# Fitting a Helical Binder to a YfbM Family Protein: A Worked Example

The surface to be covered is a mixed one, where tryptophan and tyrosine rings lie among charged and polar side chains. It belongs to a YfbM family protein from Yinghuangia, and the binder set against it is a small helical protein of 88 residues. Every structure and every effect on binding given here is computed, not measured in a laboratory.

Target sequence: MSVRYYWQRVPGDWLGSKSPRQLWDVLMGRVTDDAVPRAISVQSSCSLMHYLLATAAPDDPAAELPLFGGGLLREGAEHPEYGFVGVELFALTPDDVRSAADFLERAPLEQWVAEHDPLLRERARELGFSGAFNQDWADYLVENLLAVSSYFREAAKAGHAVVSWQNA

Starting binder sequence: MTKEEIKLILVIDFFKVSKEMDSMAKNFSGKNLKKFDKYMEELLDFFQSLYNSEELNYTEEEIKELFEEFREEQIKKIKKLQEKEKNQ

The predicted pose of the binder on its target:
Amino acid sequence: MSVRYYWQRVPGDWLGSKSPRQLWDVLMGRVTDDAVPRAISVQSSCSLMHYLLATAAPDDPAAELPLFGGGLLREGAEHPEYGFVGVELFALTPDDVRSAADFLERAPLEQWVAEHDPLLRERARELGFSGAFNQDWADYLVENLLAVSSYFREAAKAGHAVVSWQNA
Amino acid sequence: MTKEEIKLILVIDFFKVSKEMDSMAKNFSGKNLKKFDKYMEELLDFFQSLYNSEELNYTEEEIKELFEEFREEQIKKIKKLQEKEKNQ
């Protein structure tokens, strides 16, 4: 299953002042304003990232926030040809973002990837990724985890919310 | 078509091409996944240039033709990367 996951930091007051459709229009549009930096995204590794955080920190509620966490915002309708068509967003409040950022900062992400290598290899096979989860792939996963951590830290410093979605 | 209908079609075509490109990258090494990620950024930039256009006066057929032309270009790049992967 190929899934690309996106995060977009936004001013915190947008969650209360914009509808899910209005948020979607901003997220899908070109973002050139310094107040709304460009979204980041990861390819295919979001499931492994989610699995790792849940496995390495099973008792920390903040581990659930970086991927698929926060409030679900859903607005749409059935289309005769395409099925459900609309917006489906995960919304992290500024407080959620601060909690996620603190968690990602204290998490020894590189060490966790190394320690859970056998589990990550098995999970990657189950998901149908490359035939071998090797060091090159593990390095890619670490780079993505660190990029997400940095993105959340910058969003937290700005008092921003984070809206995320996946292209499924 | 209304602007809302045009935006819907743009999203549908974007997701369709995005899913196809992502499926072709499933077995890439981490190094080649980084190169592939740049092609996905190009697709996003292309989509956003259309989505934010105040001149949303294209027909559905014109939108599909634009995406098909872009898709063919991106598929060629991905196939070259797949051949490099096999030869590594």

In the starting model, helix 1 of the binder lays Leu8 on the target's Val85, Ile12 on Tyr82, and Val11 and Phe15 on Trp24, while Asp22 forms a salt bridge with Arg4. In the loop that follows, the backbones of Phe28 and Gly30 hydrogen-bond to the target's Trp137 and Asp136. On helix 2, Leu33 packs against Trp137 and Tyr140, Lys34 pairs with Glu143, and Phe47 and Tyr51 cover Met28. Each step below alters the parent, the best design so far, and a replacement is carried forward only if it is predicted to improve on that parent.

Step 1. G30P leaves the predicted hold of the binder on the target, versus the parent, much looser. Gly30 sits in the loop between helices 1 and 2, where its backbone hydrogen-bonds to the target's Asp136. With Pro30 the model gives no dependable placement of the binder, so there are no new contacts to compare. Proline is much more rigid than glycine, which may be what this loop cannot accept. The starting design remains the parent.

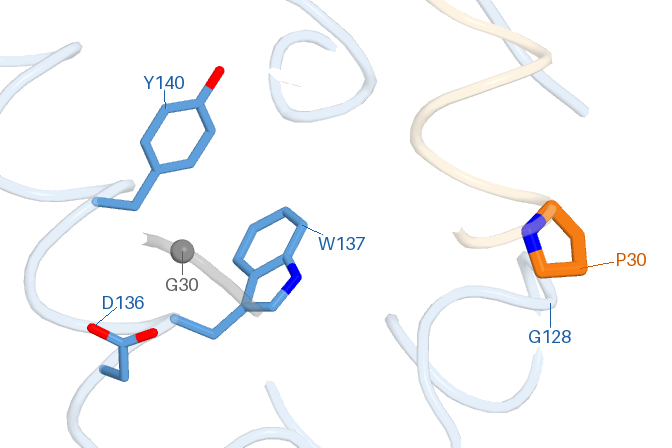
Close-up of G30P laid onto the earlier design's pose, with target residues Gly128, Asp136, Trp137 and Tyr140; the old side chain is gray, the new one orange and the target's residues blue. These views use one predicted model apiece and draw its polar contacts as dashes; the text counts only contacts that most of the models share.

Step 2. The effect of L44Y and Y51L together on binding is predicted to be detrimental. Both positions lie on helix 2. Leu44 only grazes the target's Tyr6, whereas Tyr44 hydrogen-bonds to the backbone of Leu27. Tyr51 hydrogen-bonds to Asp25 and packs on Met28 and Gly29; Leu51 keeps only Met28. Leucine has no polar group with which to replace the bond to Asp25, a plausible part of the cost, though the pair cannot be separated. The parent is unchanged.

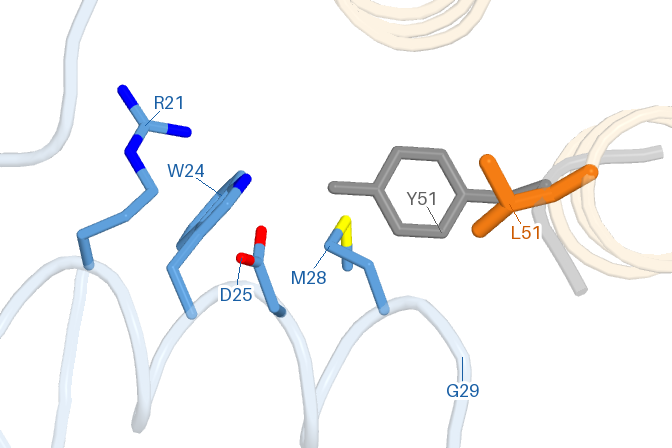
Close-up of Y51L, with target residues Arg21, Trp24, Asp25, Met28 and Gly29.

Step 3. What the K26E replacement does to binding, relative to the parent, is predicted to be essentially nothing. Lys26, near the end of helix 1, makes only slight contact with the target's Met1, Gly128 and Phe129. Glu26 instead hydrogen-bonds to Ser2. Since the lysine holds little here, reversing its charge probably gives up little. The replacement is not carried forward.

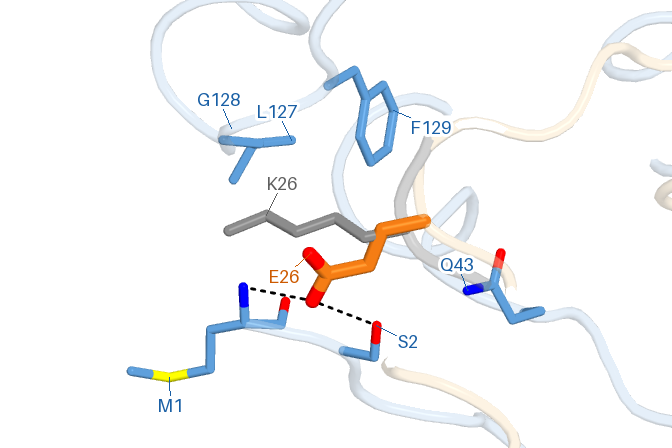
Close-up of K26E, with target residues Met1, Ser2, Gln43, Leu127, Gly128 and Phe129.

Step 4. D22E and G30P together leave the predicted hold of the binder on the target, versus the parent, much looser. Asp22 on helix 1 forms a salt bridge with the target's Arg4, and its backbone hydrogen-bonds to Ser2. No trustworthy pose emerges for the double variant, so the fate of these contacts is unknown. G30P had a comparably large predicted cost alone, so D22E, which keeps the negative charge, cannot be judged here. The parent stands.

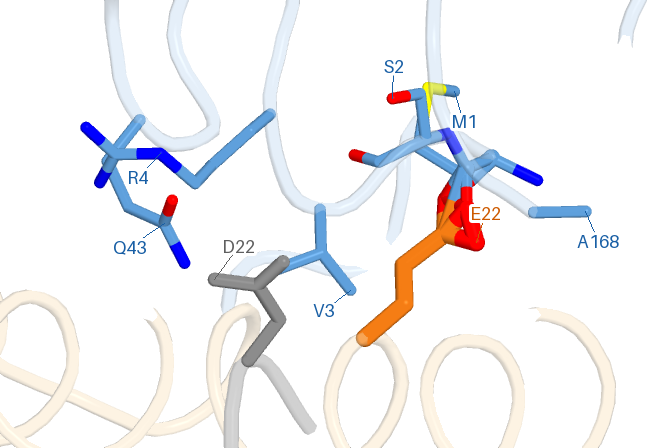
Close-up of D22E, with target residues Met1, Ser2, Val3, Arg4, Gln43 and Ala168.

Step 5. The effect of F36G and N52W together on binding is predicted to be strongly detrimental. Both residues are on helix 2, where Phe36 packs on the target's Gln43 and Asn52 on Gly29. The model cannot settle on a position for the altered binder. F36G removes a whole aromatic side chain and N52W adds a large one, but nothing shows which matters more. Neither is kept.

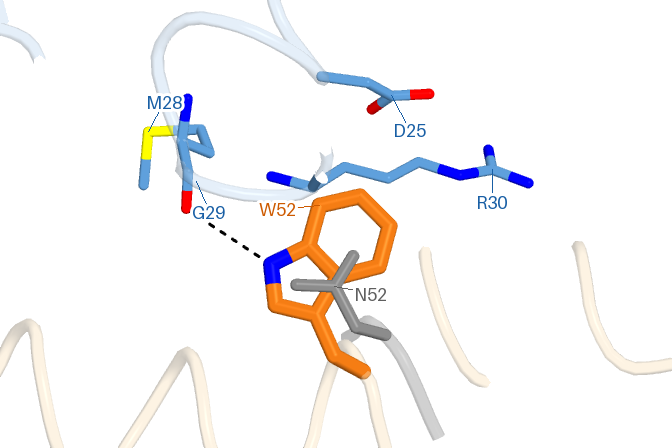
Close-up of N52W, with target residues Asp25, Met28, Gly29 and Arg30.

Step 6. What the G30K and Y51E replacements together do to binding, relative to the parent, is predicted to be a large reduction. The parent has the backbone of Gly30 bonded to the target's Asp136, and Tyr51 bonded to Asp25 and packed on Met28 and Gly29. The variant yields no reliable pose. Glu51 would bring negative charge toward Asp25, a likely source of repulsion, but the share owed to G30K is unknown. The starting design is still the parent.

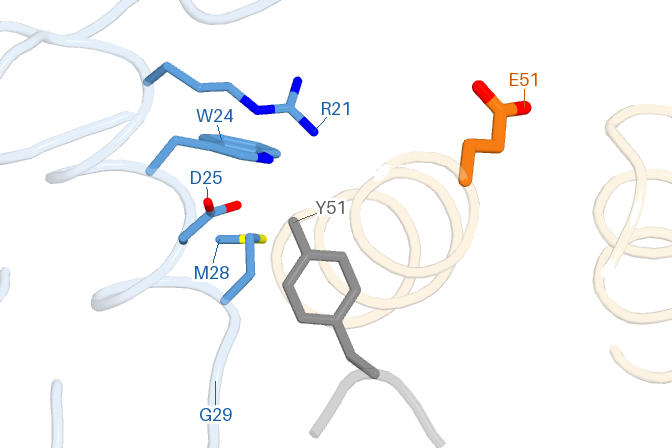
Close-up of Y51E laid onto the earlier design's pose, with target residues Arg21, Trp24, Asp25, Met28 and Gly29.

Step 7. N27Q leaves the predicted hold of the binder on the target, versus the parent, tighter. Asn27, at the end of helix 1, packs on the target's Ser130; Gln27 merely brushes Ser130 and Gly131. The gains lie elsewhere: Lys26 now packs on Leu127 and hydrogen-bonds to its backbone, and Phe15 moves from Trp24 to Trp165. The backbone bonds from Gly30 and Lys31 to Asp136 disappear. The residue's own contacts therefore do not explain the result. N27Q is carried forward, and the design bearing it becomes the parent.

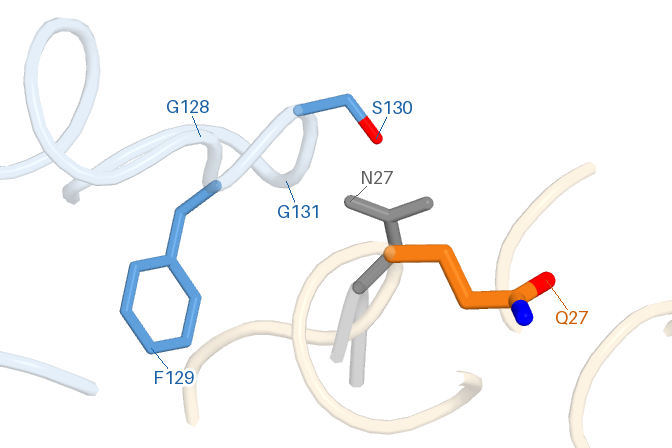
Close-up of N27Q, with target residues Gly128, Phe129, Ser130 and Gly131.

Step 8. The effect of L33Y and K34W together on binding is predicted to be neutral. At the start of helix 2, Leu33 packs on the target's Ser44 and Trp137, and Tyr33 adds Tyr140. Lys34 packs on Tyr140 and pairs with Glu143; Trp34 gives up that salt bridge but hydrogen-bonds to Glu143 and spreads over Asp136, Asp139 and Tyr140. Added aromatic contact may offset the lost charge pairing. The parent keeps Leu33 and Lys34.

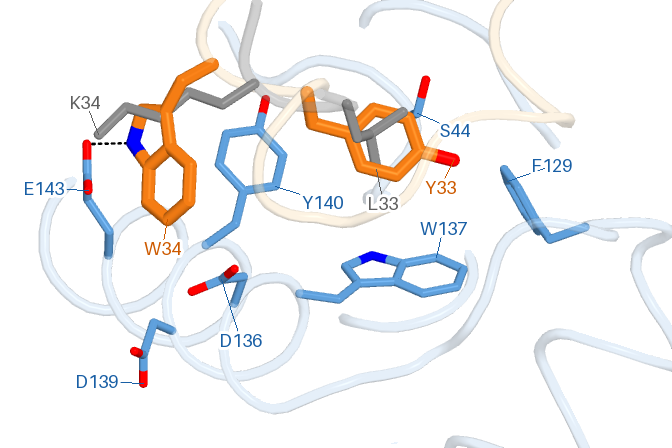
Close-up of L33Y and K34W, with target residues Ser44, Phe129, Asp136, Trp137, Asp139, Tyr140 and Glu143.

Step 9. What the I9L replacement does to binding, relative to the parent, is predicted to be essentially nothing. Ile9 on helix 1 has no lasting contact with the target, while Leu9 packs on Tyr82. The two side chains are alike in size and greasiness, which fits so small an effect. I9L is not carried forward.

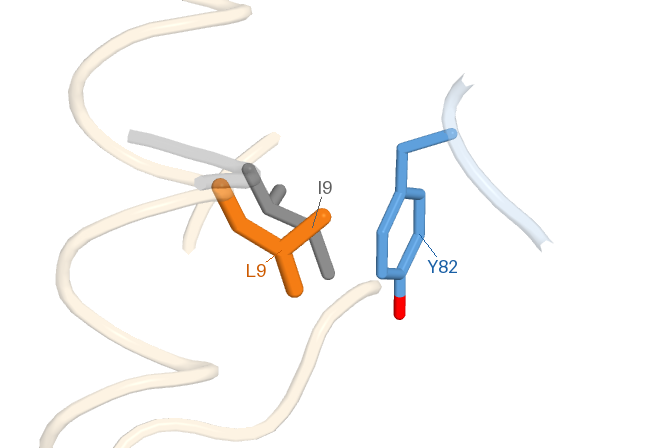
Close-up of I9L, with target residue Tyr82.

Step 10. L8A and F15Q together leave the predicted hold of the binder on the target, versus the parent, tighter. Both sit on helix 1. Leu8 has no lasting contact in this parent, yet Ala8 packs on the target's Val85. Phe15 packs on Trp165 and Asn167, whereas Gln15 only skims Asn167. Neighbors take over: Phe14 packs on Trp165 and Asn167, and Ile9 on Tyr82. Smaller or more polar side chains may let helix 1 settle differently, but the two contributions are not separated. Both join N27Q in the new parent.

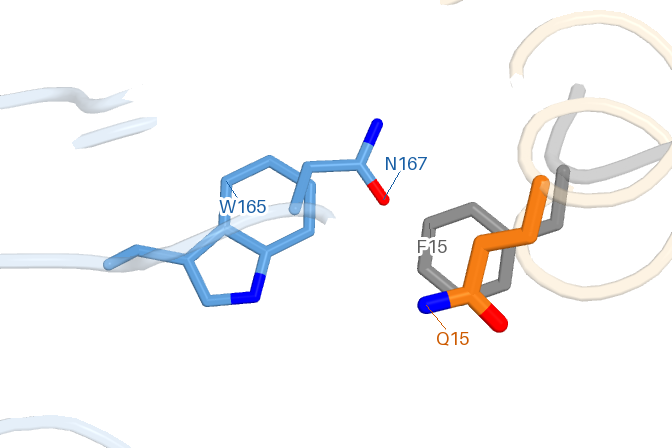
Close-up of F15Q, with target residues Trp165 and Asn167.

Step 11. The effect of Q27G and Y58P together on binding is predicted to be strongly detrimental. Gln27 lightly touches the target's Ser130 and Gly131, and Gly27 touches nothing steadily. Residue 58, in the loop before helix 3, has no lasting contact before or after. Farther off, Asp22 trades its salt bridge with Arg4 for a hydrogen bond to Gln43. Glycine tends to loosen a helix and proline to constrain a chain, so either could contribute. The parent keeps Gln27 and Tyr58.

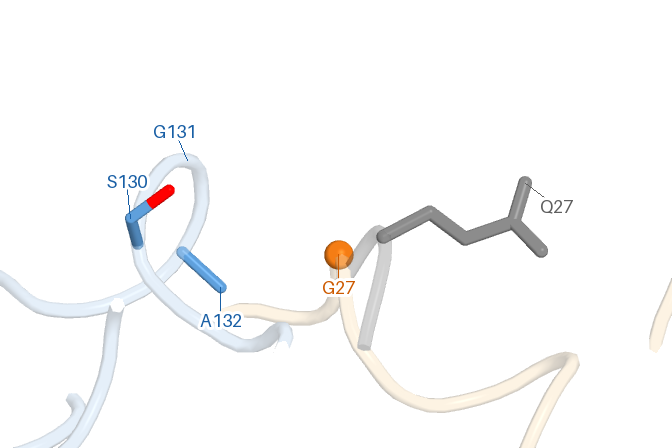
Close-up of Q27G, with target residues Ser130, Gly131 and Ala132.

Step 12. What the E85I replacement does to binding, relative to the parent, is predicted to be a reduction. Glu85, on helix 3, barely reaches the target's Gly131, and Ile85 makes no steady contact. Asp22 again loses its salt bridge with Arg4, though Glu41 gains one with the same arginine. These changes do not clearly account for the result. The parent is retained.

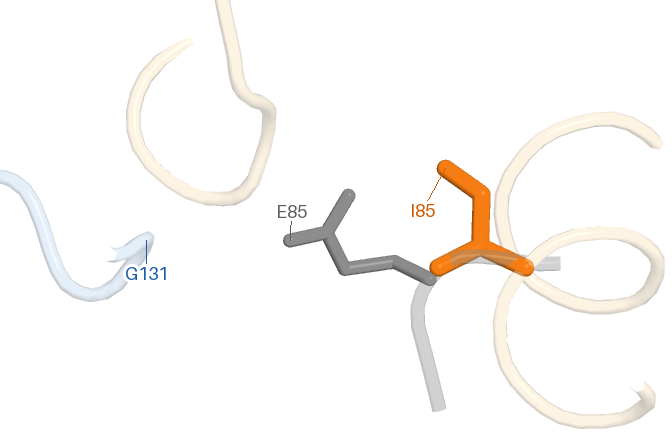
Close-up of E85I, with target residue Gly131.

Step 13. I9L and L44F together leave the predicted hold of the binder on the target, versus the parent, tighter. Leu9 packs on the target's Tyr82 just as Ile9 did. On helix 2, Leu44 packs on Tyr6, and Phe44 covers Tyr6 and Met28. Gln15 also gains Trp165 and a hydrogen bond to Asn167. The larger aromatic side chain at 44 probably helps by burying more greasy surface, but I9L was neutral alone only in an earlier parent, so the credit is not settled. Both replacements are carried forward.

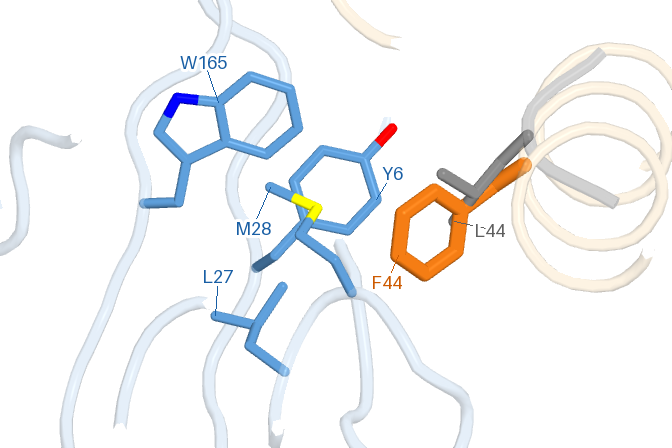
Close-up of L44F, with target residues Tyr6, Leu27, Met28 and Trp165.

Step 14. The effect of S29L and F36N together on binding is predicted to be detrimental. Ser29, in the loop after helix 1, packs on the target's Gly131, Ala132 and Trp137; Leu29 holds none of them steadily. Phe36 only brushes Ser44, and Asn36 only brushes Gln43. The salt bridge to Arg4 passes from Asp22 to Asp37. Leucine may be too bulky for the place serine occupies, although F36N may share the blame. The parent is unchanged.

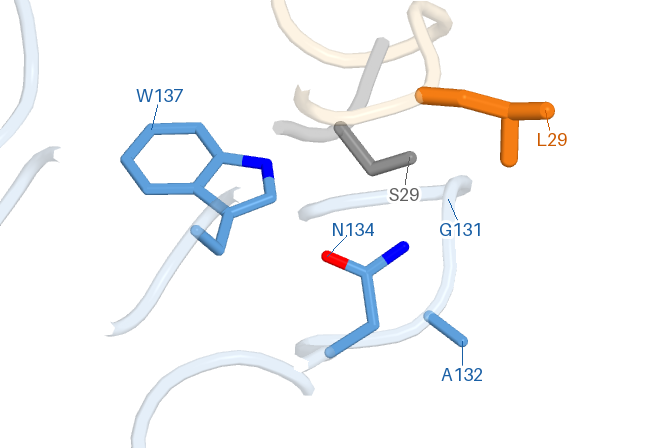
Close-up of S29L, with target residues Gly131, Ala132, Asn134 and Trp137.

Step 15. What the S29F replacement does to binding, relative to the parent, is predicted to be a reduction. Phe29 still packs on the target's Gly131 and Trp137 but loses Ala132. Asp22 loses its salt bridge with Arg4, and Lys31 its packing on Asp136. As with leucine, bulk is a plausible cause, this time with no second replacement to confuse the reading. Ser29 stays.

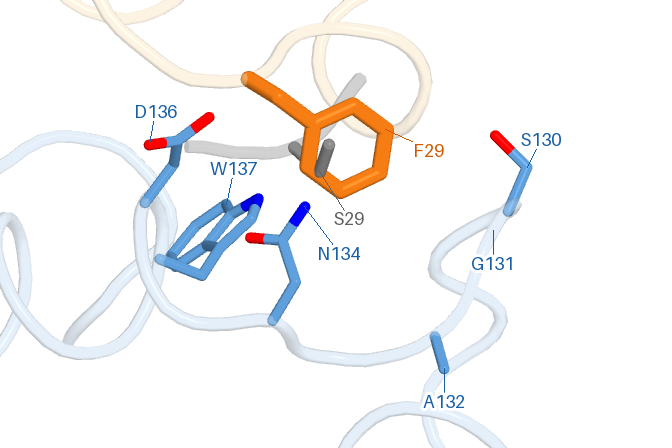
Close-up of S29F, with target residues Ser130, Gly131, Ala132, Asn134, Asp136 and Trp137.

The best design overall is the parent established in step 13, carrying L8A, I9L, F15Q, N27Q and L44F. It is predicted to bind far better than the starting design.

Final binder sequence: MTKEEIKALLVIDFQKVSKEMDSMAKQFSGKNLKKFDKYMEELFDFFQSLYNSEELNYTEEEIKELFEEFREEQIKKIKKLQEKEKNQ

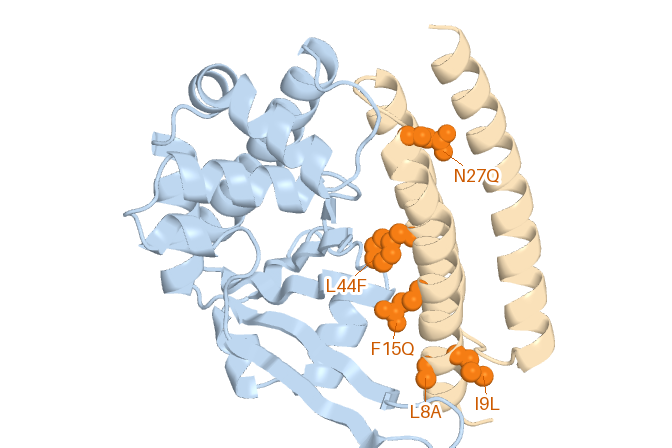
The whole final complex, with the target pale blue, the binder pale orange and the side chains that differ from the start shown as orange spheres.

What this target wants, so far as the predictions go, is a binder whose first two helices carry most of the interface. On helix 1, they favor alanine at 8 and glutamine at 15 as a pair, and a greasy residue at 9, facing the target's Tyr82. Glutamine is favored over asparagine at 27; glycine there fared badly, but only alongside Y58P. Asp22 is worth keeping for its salt bridge with the target's Arg4, which is missing from several weaker variants, though its own replacement was never isolated.

In the loop, the predictions favor glycine at 30, with proline clearly to be avoided, and a small serine at 29 rather than leucine or phenylalanine. On helix 2, phenylalanine at 44 suits the target's Tyr6 and Met28, subject to the doubt over its partner I9L. Tyrosine at 51 offers both an aromatic ring for Met28 and a hydrogen bond to Asp25; both of its replacements did poorly, but always in company. Positions 33 and 34 accept either leucine with lysine or tyrosine with tryptophan, and position 26 tolerated a change of charge in the starting design. Glutamate is preferred to isoleucine at 85, for reasons the contacts leave open.